# Substitutions in a minibinder against an archaeal PIN domain protein

Our target was a PIN domain-containing protein from Archaea.

Target sequence: MNTYVIDAYAWVEYFNGSPLGELVQEIVEDSTNIIYTNIVTVAELASSYSRNRLSFEGECKILKTLSRFHYIDENFAFEAGILHAKLRKDRKHIGLADTFVLLTARKHKAKVVTGDEDFRGLKEVIMIK

Starting minibinder: MRYRVKGPKADREQLEKVLKTAKKPRVLRAWADAFGIELLDPNLTKEEIKEILEEYGKEQFEK

The predicted pose of the binder on its target:
Amino acid sequence: MNTYVIDAYAWVEYFNGSPLGELVQEIVEDSTNIIYTNIVTVAELASSYSRNRLSFEGECKILKTLSRFHYIDENFAFEAGILHAKLRKDRKHIGLADTFVLLTARKHKAKVVTGDEDFRGLKEVIMIK
Amino acid sequence: MRYRVKGPKADREQLEKVLKTAKKPRVLRAWADAFGIELLDPNLTKEEIKEILEEYGKEQFEK
Repeated sequence: MNTYVIDAYAWVEYFNGSPLGELVQEIVEDSTNIIYTNIVTVAELASSYSRNRLSFEGECKILKTLSRFHYIDENFAFEAGILHAKLRKDRKHIGLADTFVLLTARKHKAKVVTGDEDFRGLKEVIMIK
Repeated sequence: MRYRVKGPKADREQLEKVLKTAKKPRVLRAWADAFGIELLDPNLTKEEIKEILEEYGKEQFEK
């Protein structure tokens, strides 16, 4: 049994059925794995789909089926802000959304599955590219 | 009758992608729900759900 947090990049590759998405499929469709999605990732995907004039309702249902949503309460947000400030010392382009994903992984002793270069080199991260 | 259509027409490209890639009944059921397709038998096999999705696709896209 392994625990993973899937970010927006990895979910997009999964939904597109791309070669990069094959590893994501193996992870999220294995019922022995525990899959988390931070609630901020839902917002990122909804924004991305809307900007491309695509409906997101179907994919959102799949997210709910394949993963457990990790919500952001006040304590989590505060902790994430502090972590973000530390990460920016070496990662100038890392965002708060990336940090919410990373913190989610740390709280669940999970690994992040992503292709976003802002994560490369972190020990909790599986790069799909 | 093995299914009932309860929502707007699914995206054709997405349906085709699901038929090619989904391997598990649980995932196929989730996609059926996302497509607005009510599966009327809770015990359908992967193959039966794929048949239903294929039948749905023919009805919706190949007239």

Every structure and outcome here was computed, and no affinity was measured.

## 1. Q14V/R26T

When we introduced Q14V/R26T, the predicted verdict was weaker binding. In the parent sequence, our best design so far, Gln14 on the binder's first helix hydrogen-bonded to target Glu59, while Arg26 on its second helix rested against target Ser31. The variant could not be placed reliably on the target. Valine's side chain cannot hydrogen-bond and threonine lacks arginine's reach, so either substitution might have been responsible.

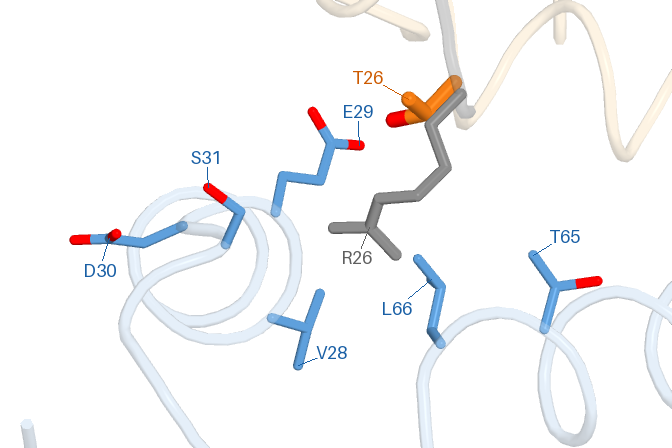
R26T near target Val28, Glu29, Asp30 and Ser31, with the old side chain gray, the new one orange and target residues blue. These views use one predicted model apiece and draw its polar contacts as dashes; the description keeps to bonds found in a majority of the models.

## 2. A22I/K24E

With the binder carrying A22I/K24E, its predicted affinity held about steady. Both positions lay in the loop between those helices. Ala22 had grazed target Gln25, and the larger isoleucine still only skimmed Tyr14, Gln25 and Glu29. Glu24 sat closer against target Glu29 than lysine had, despite their like charges, while binder Ala34 lost touch with target Lys61. We kept the parent.

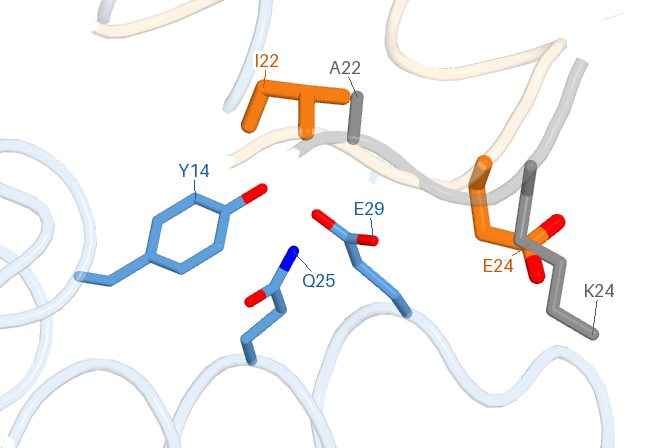
A22I/K24E beside target Tyr14, Gln25 and Glu29.

## 3. E13S

Consider E13S, which left modelled binding essentially alone. Neither glutamate nor serine at this first-helix position made a lasting contact with the target, which probably explains why removing the charge mattered so little. The parent stayed.

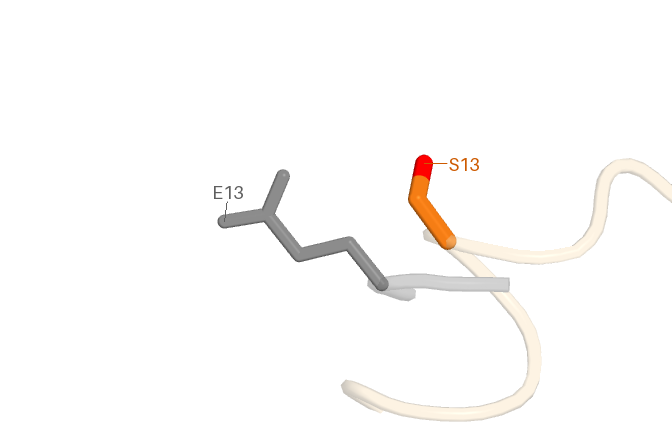
E13S, with no target residue close enough to be drawn.

## 4. K17M

Once K17M was introduced, the computed result was impaired binding. Lys17, on the binder's first helix, had lain against target Asn16. Methionine offers a similarly long, flexible chain without the charged tip, yet the model found no convincing arrangement for the complex, leaving us no new contacts to interpret.

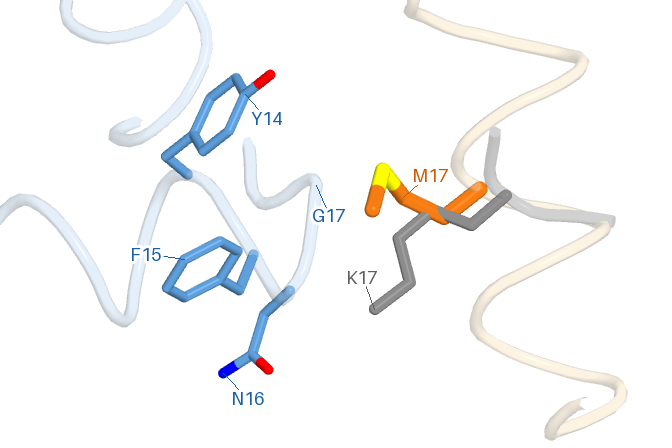
K17M near target Tyr14, Phe15, Asn16 and Gly17.

## 5. E13S/K23H

When the binder carried E13S/K23H, its expected affinity rose. Ser13 again stayed clear of the target. In the loop, Lys23 had only brushed target Gln25 and Glu29, whereas histidine settled against Tyr14 and hydrogen-bonded to Glu29. Binder Lys17 gained a hydrogen bond to target Asn16, the Lys24 backbone gained one to Glu29, and Ala22 took over from Thr21 in bonding through its backbone to Gln25.

Since E13S alone had changed little, histidine was the likely cause: its ring can provide both a flat packing surface and a hydrogen-bond donor. This variant became the parent sequence.

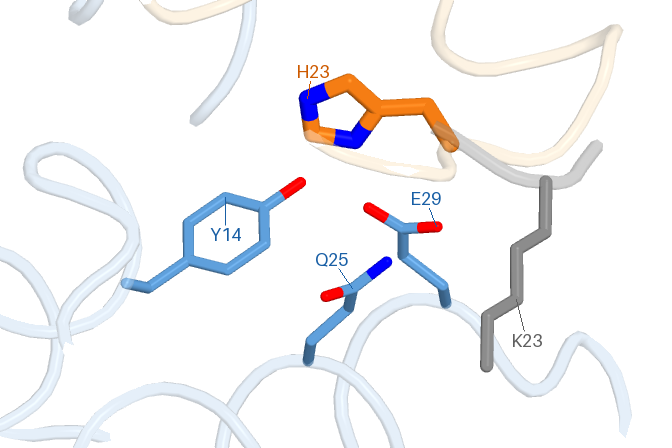
K23H among target Tyr14, Gln25 and Glu29.

## 6. K17Q/D33E

Take K17Q/D33E, which worsened predicted binding. Lys17 had hydrogen-bonded to target Asn16, but the shorter, neutral glutamine merely grazed Phe15, Asn16 and Gly17. On the second helix, Glu33 remained as marginal to target Lys61 as aspartate had been. Binder Trp31 also lost contact with target Gly58. The change at position 17 was the more visible, but we could not separate the two substitutions.

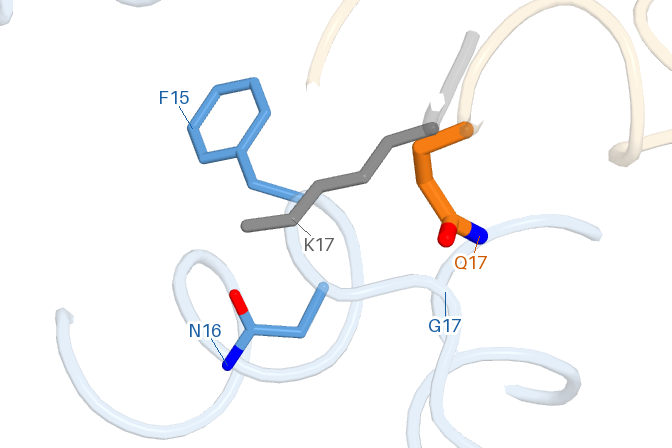
K17Q beside target Phe15, Asn16 and Gly17.

## 7. D11N

With D11N introduced, the modelled verdict was no real change. This loop position, just before the binder's first helix, had no persistent target contact as either aspartate or asparagine. Its charge apparently counted for little in this parent, which we retained.

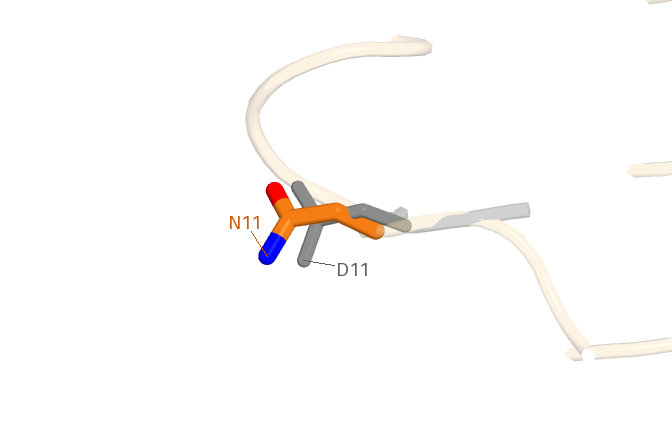
D11N, with no target residue near enough to show.

## 8. K24G/D33N

Once the binder carried K24G/D33N, its computed affinity fell. The backbone of Lys24 had hydrogen-bonded to target Glu29, which glycine hardly reached, and binder Arg26 lost its bond to the Glu29 backbone. Asn33, like aspartate, only brushed target Lys61. Glycine's flexibility may have loosened the loop, showing how a backbone contact could depend on the side chain, although a contribution from D33N remained possible.

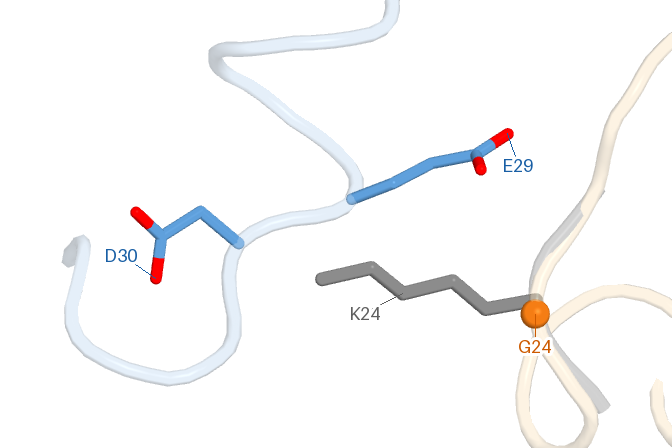
K24G beside target Glu29 and Asp30.

## 9. W31Y

Now consider W31Y, which weakened binding in the model. From the binder's second helix, Trp31 had spread across target Phe15, Gly58, Glu59 and Ile62. Tyrosine kept only Ile62 from that patch and added a hydrogen bond to target Tyr14. The binder's Lys24 and Arg26 both lost their bonds to target Glu29. A new polar contact apparently could not make up for the broad surface of the indole.

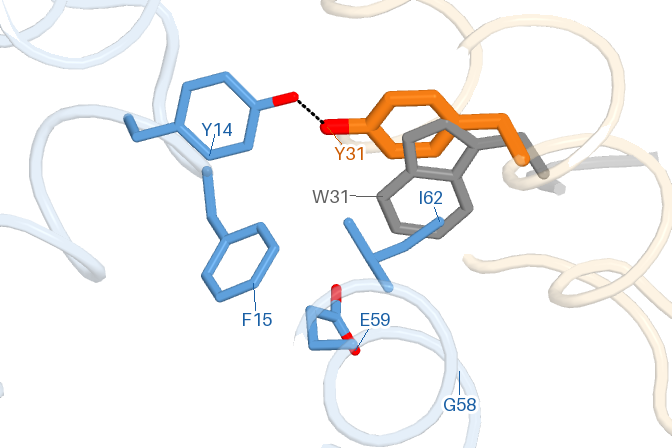
W31Y amid target Tyr14, Phe15, Gly58, Glu59 and Ile62.

## 10. V27T

When V27T went in, the prediction was poorer binding. Threonine has nearly valine's shape, and both residues leaned on target Glu29 from the second helix. Elsewhere, however, binder Arg26 lost its bond to the Glu29 backbone, and Trp31 came away from target Gly58 and Glu59. Replacing a methyl with a hydroxyl may have unsettled the neighbouring packing, suggesting that this site preferred a nonpolar side chain.

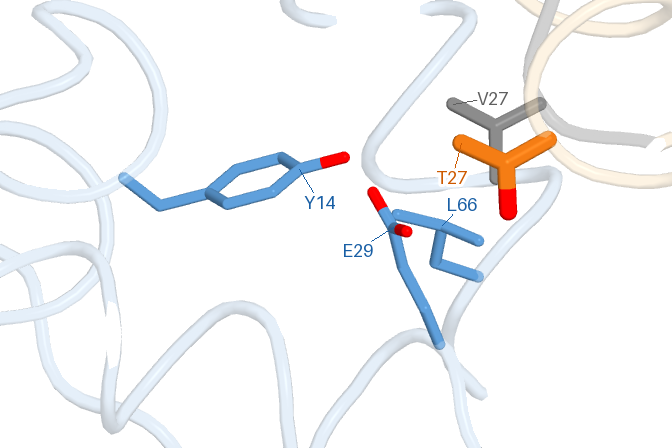
V27T near target Tyr14, Glu29 and Leu66.

## 11. K17I

With K17I in the binder, expected affinity stayed about level. Isoleucine lay against target Asn16 in place of lysine's hydrogen bond. The binder also lost the Arg26 bond to target Glu29, the Trp31 contact with Gly58 and the Ala34 contact with Lys61. The contacts did not explain this tolerance, but evidently neither the charge nor the hydrogen bond at position 17 was indispensable. We kept lysine.

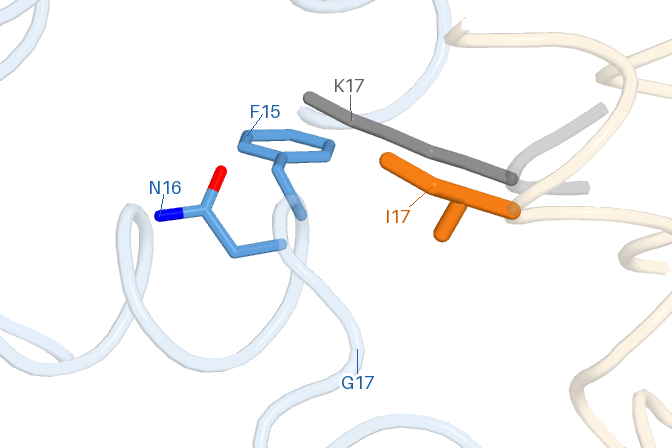
K17I beside target Phe15, Asn16 and Gly17.

## 12. W31M

Take W31M, which made predicted binding far worse. Where tryptophan had covered target Phe15, Gly58, Glu59 and Ile62, methionine left the binder without a trustworthy placement. Together with the tyrosine variant, this suggested that neither hydrophobicity nor aromaticity alone was enough, and that the patch favored a large, flat ring system.

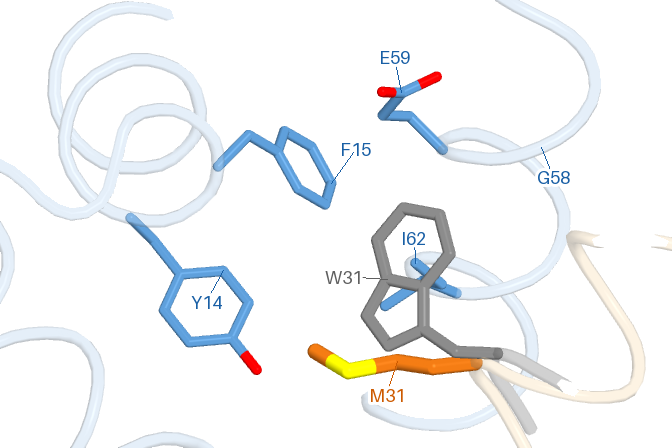
W31M amid target Tyr14, Phe15, Gly58, Glu59 and Ile62.

## 13. Q14S

After Q14S was introduced, the computed verdict was improved binding. Serine preserved the hydrogen bond that glutamine had made to target Glu59, and binder Asp11 now came to rest on target Ser55. Making the same bond with a shorter, less flexible side chain may have let this end of the helix sit more snugly. The variant became our parent sequence.

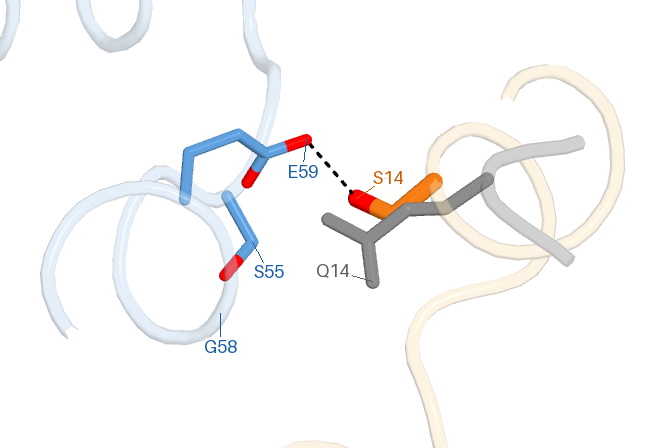
Q14S near target Ser55, Gly58 and Glu59.

## 14. K17M

When this parent carried K17M, its modelled affinity fell sharply. Lysine had both packed against and hydrogen-bonded to target Asn16, whereas methionine lay on Gly17 instead. Binder Asp11 left target Ser55, and Lys24 and Arg26 lost their bonds to target Glu29. Since isoleucine had been tolerated earlier while staying on Asn16, the trouble may have been methionine's departure from that residue more than its lack of charge.

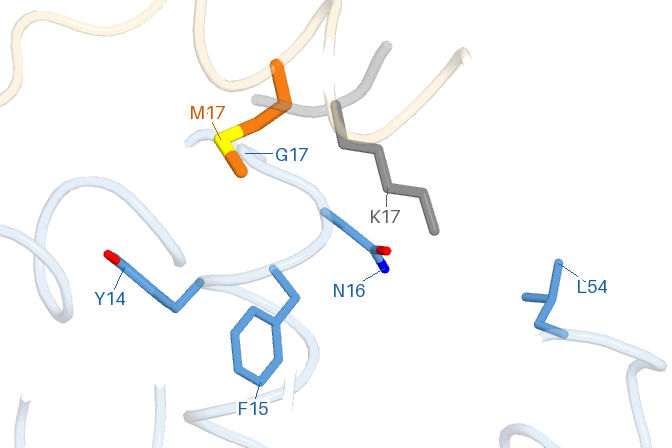
K17M near target Tyr14, Phe15, Asn16, Gly17 and Leu54.

## 15. A22S

Consider A22S, which strengthened predicted binding. Serine made the same backbone hydrogen bond to target Gln25 as alanine, while neighbouring binder Thr21 gained a contact with target Gly17. The hydroxyl had no evident target partner, so the benefit may have been indirect, through the shape of the loop. We carried this substitution forward.

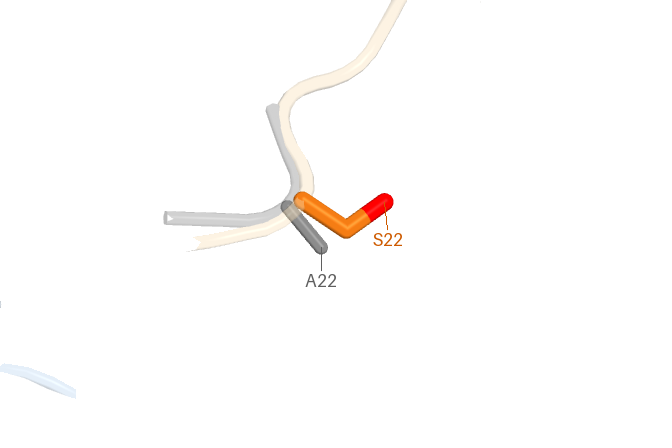
A22S, with no target residue close enough to be drawn.

## 16. K17M

With K17M introduced into the serine-22 parent, the computed result was severely impaired binding. Methionine gave up lysine's contacts with target Asn16 for Tyr14 and Gly17, and the binder shifted. Its Pro8 met target Glu57, its Asp11 backbone bonded to Glu59, and its Trp31 bonded to Tyr14. Meanwhile, binder Asp11 left target Ser55, Thr21 left Gly17, and Lys20 lost its bond to the Asn16 backbone. The new contacts apparently did not compensate for losing the hold around Asn16.

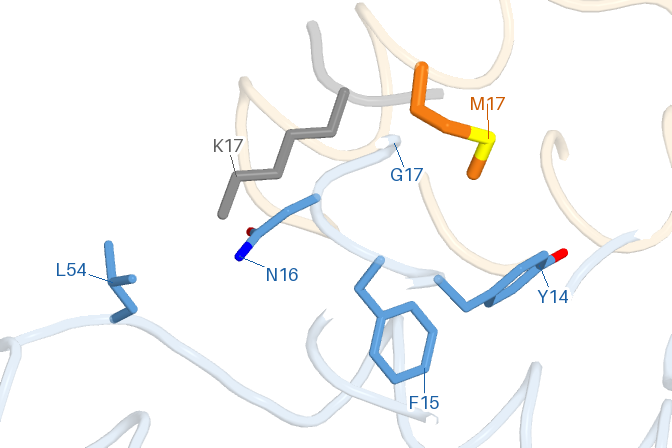
K17M beside target Tyr14, Phe15, Asn16, Gly17 and Leu54.

## 17. D11N/A30L

When the binder carried D11N/A30L, its expected affinity dropped steeply. Asp11 had rested on target Ser55, while asparagine touched Leu54 and hydrogen-bonded to Glu59 and the Ser55 backbone. On the second helix, Leu30 extended alanine's contact with target Thr65 to Ile62 and Leu66.

Binder Lys17, however, traded its bond to target Asn16 for contacts with Tyr14 and Gly17 and a salt bridge with Glu29. Binder Lys20 lost its bond to Asn16, and Thr21 left Gly17. Leucine's bulk may have pushed the binder out of register, but D11N had been neutral only before position 11 touched the target, so neither substitution could be singled out.

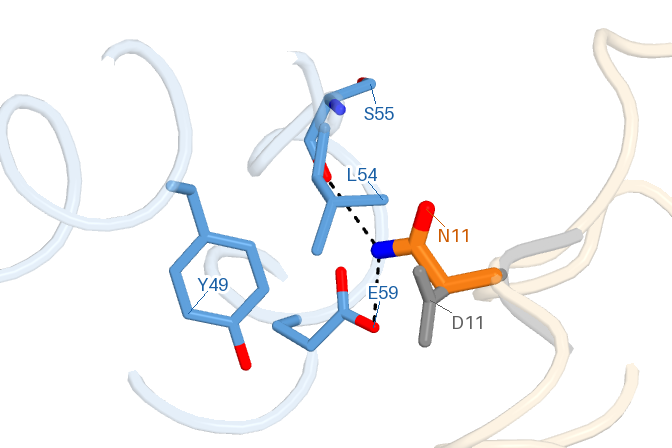
D11N near target Tyr49, Leu54, Ser55 and Glu59, with the old binder laid onto the new pose.

## What the predictions favor

The best design was variant 15, combining E13S/Q14S/A22S/K23H. It had a confidently modelled interface and was predicted to bind far better than the starting minibinder.

Final sequence: MRYRVKGPKADRSSLEKVLKTSHKPRVLRAWADAFGIELLDPNLTKEEIKEILEEYGKEQFEK

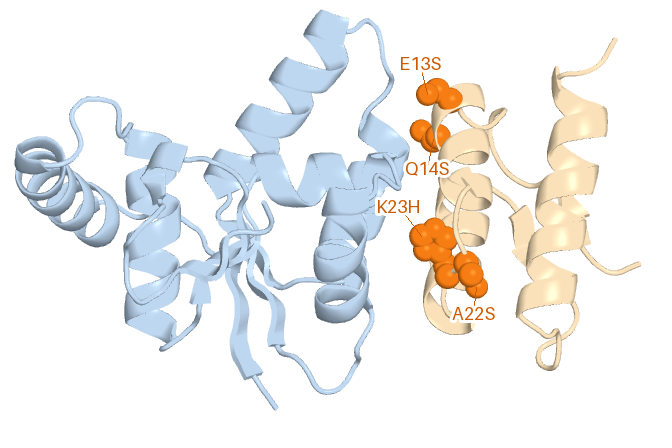
The whole final complex, with the target pale blue, the binder pale orange and side chains that differ from the start as orange spheres.

The predictions favored tryptophan at binder position 31, covering target Phe15, Gly58, Glu59 and Ile62, and nonpolar Val27 against target Glu29. Small Ala30 and Ala34 completed that helix's face against target Thr65 and Lys61. In the loop, they favored His23 bridging target Tyr14 and Glu29, along with Ser22, whose backbone bonded to Gln25. Binder Lys24 and Arg26 added further bonds to Glu29.

On the first helix, they favored a short hydrogen-bond donor, Ser14, facing target Glu59, and a residue at position 17 that stayed on target Asn16, either lysine or, in the one parent tested, isoleucine. Binder position 13 appeared permissive.

The models argued against methionine at binder position 17, tyrosine or methionine at 31, and threonine at 27. Glycine at 24 and leucine at 30 were suspect, though tested only in pairs. Above all, they discouraged gaining new contacts at the cost of the existing fit around target Asn16, Glu29 and the patch beneath the binder's tryptophan.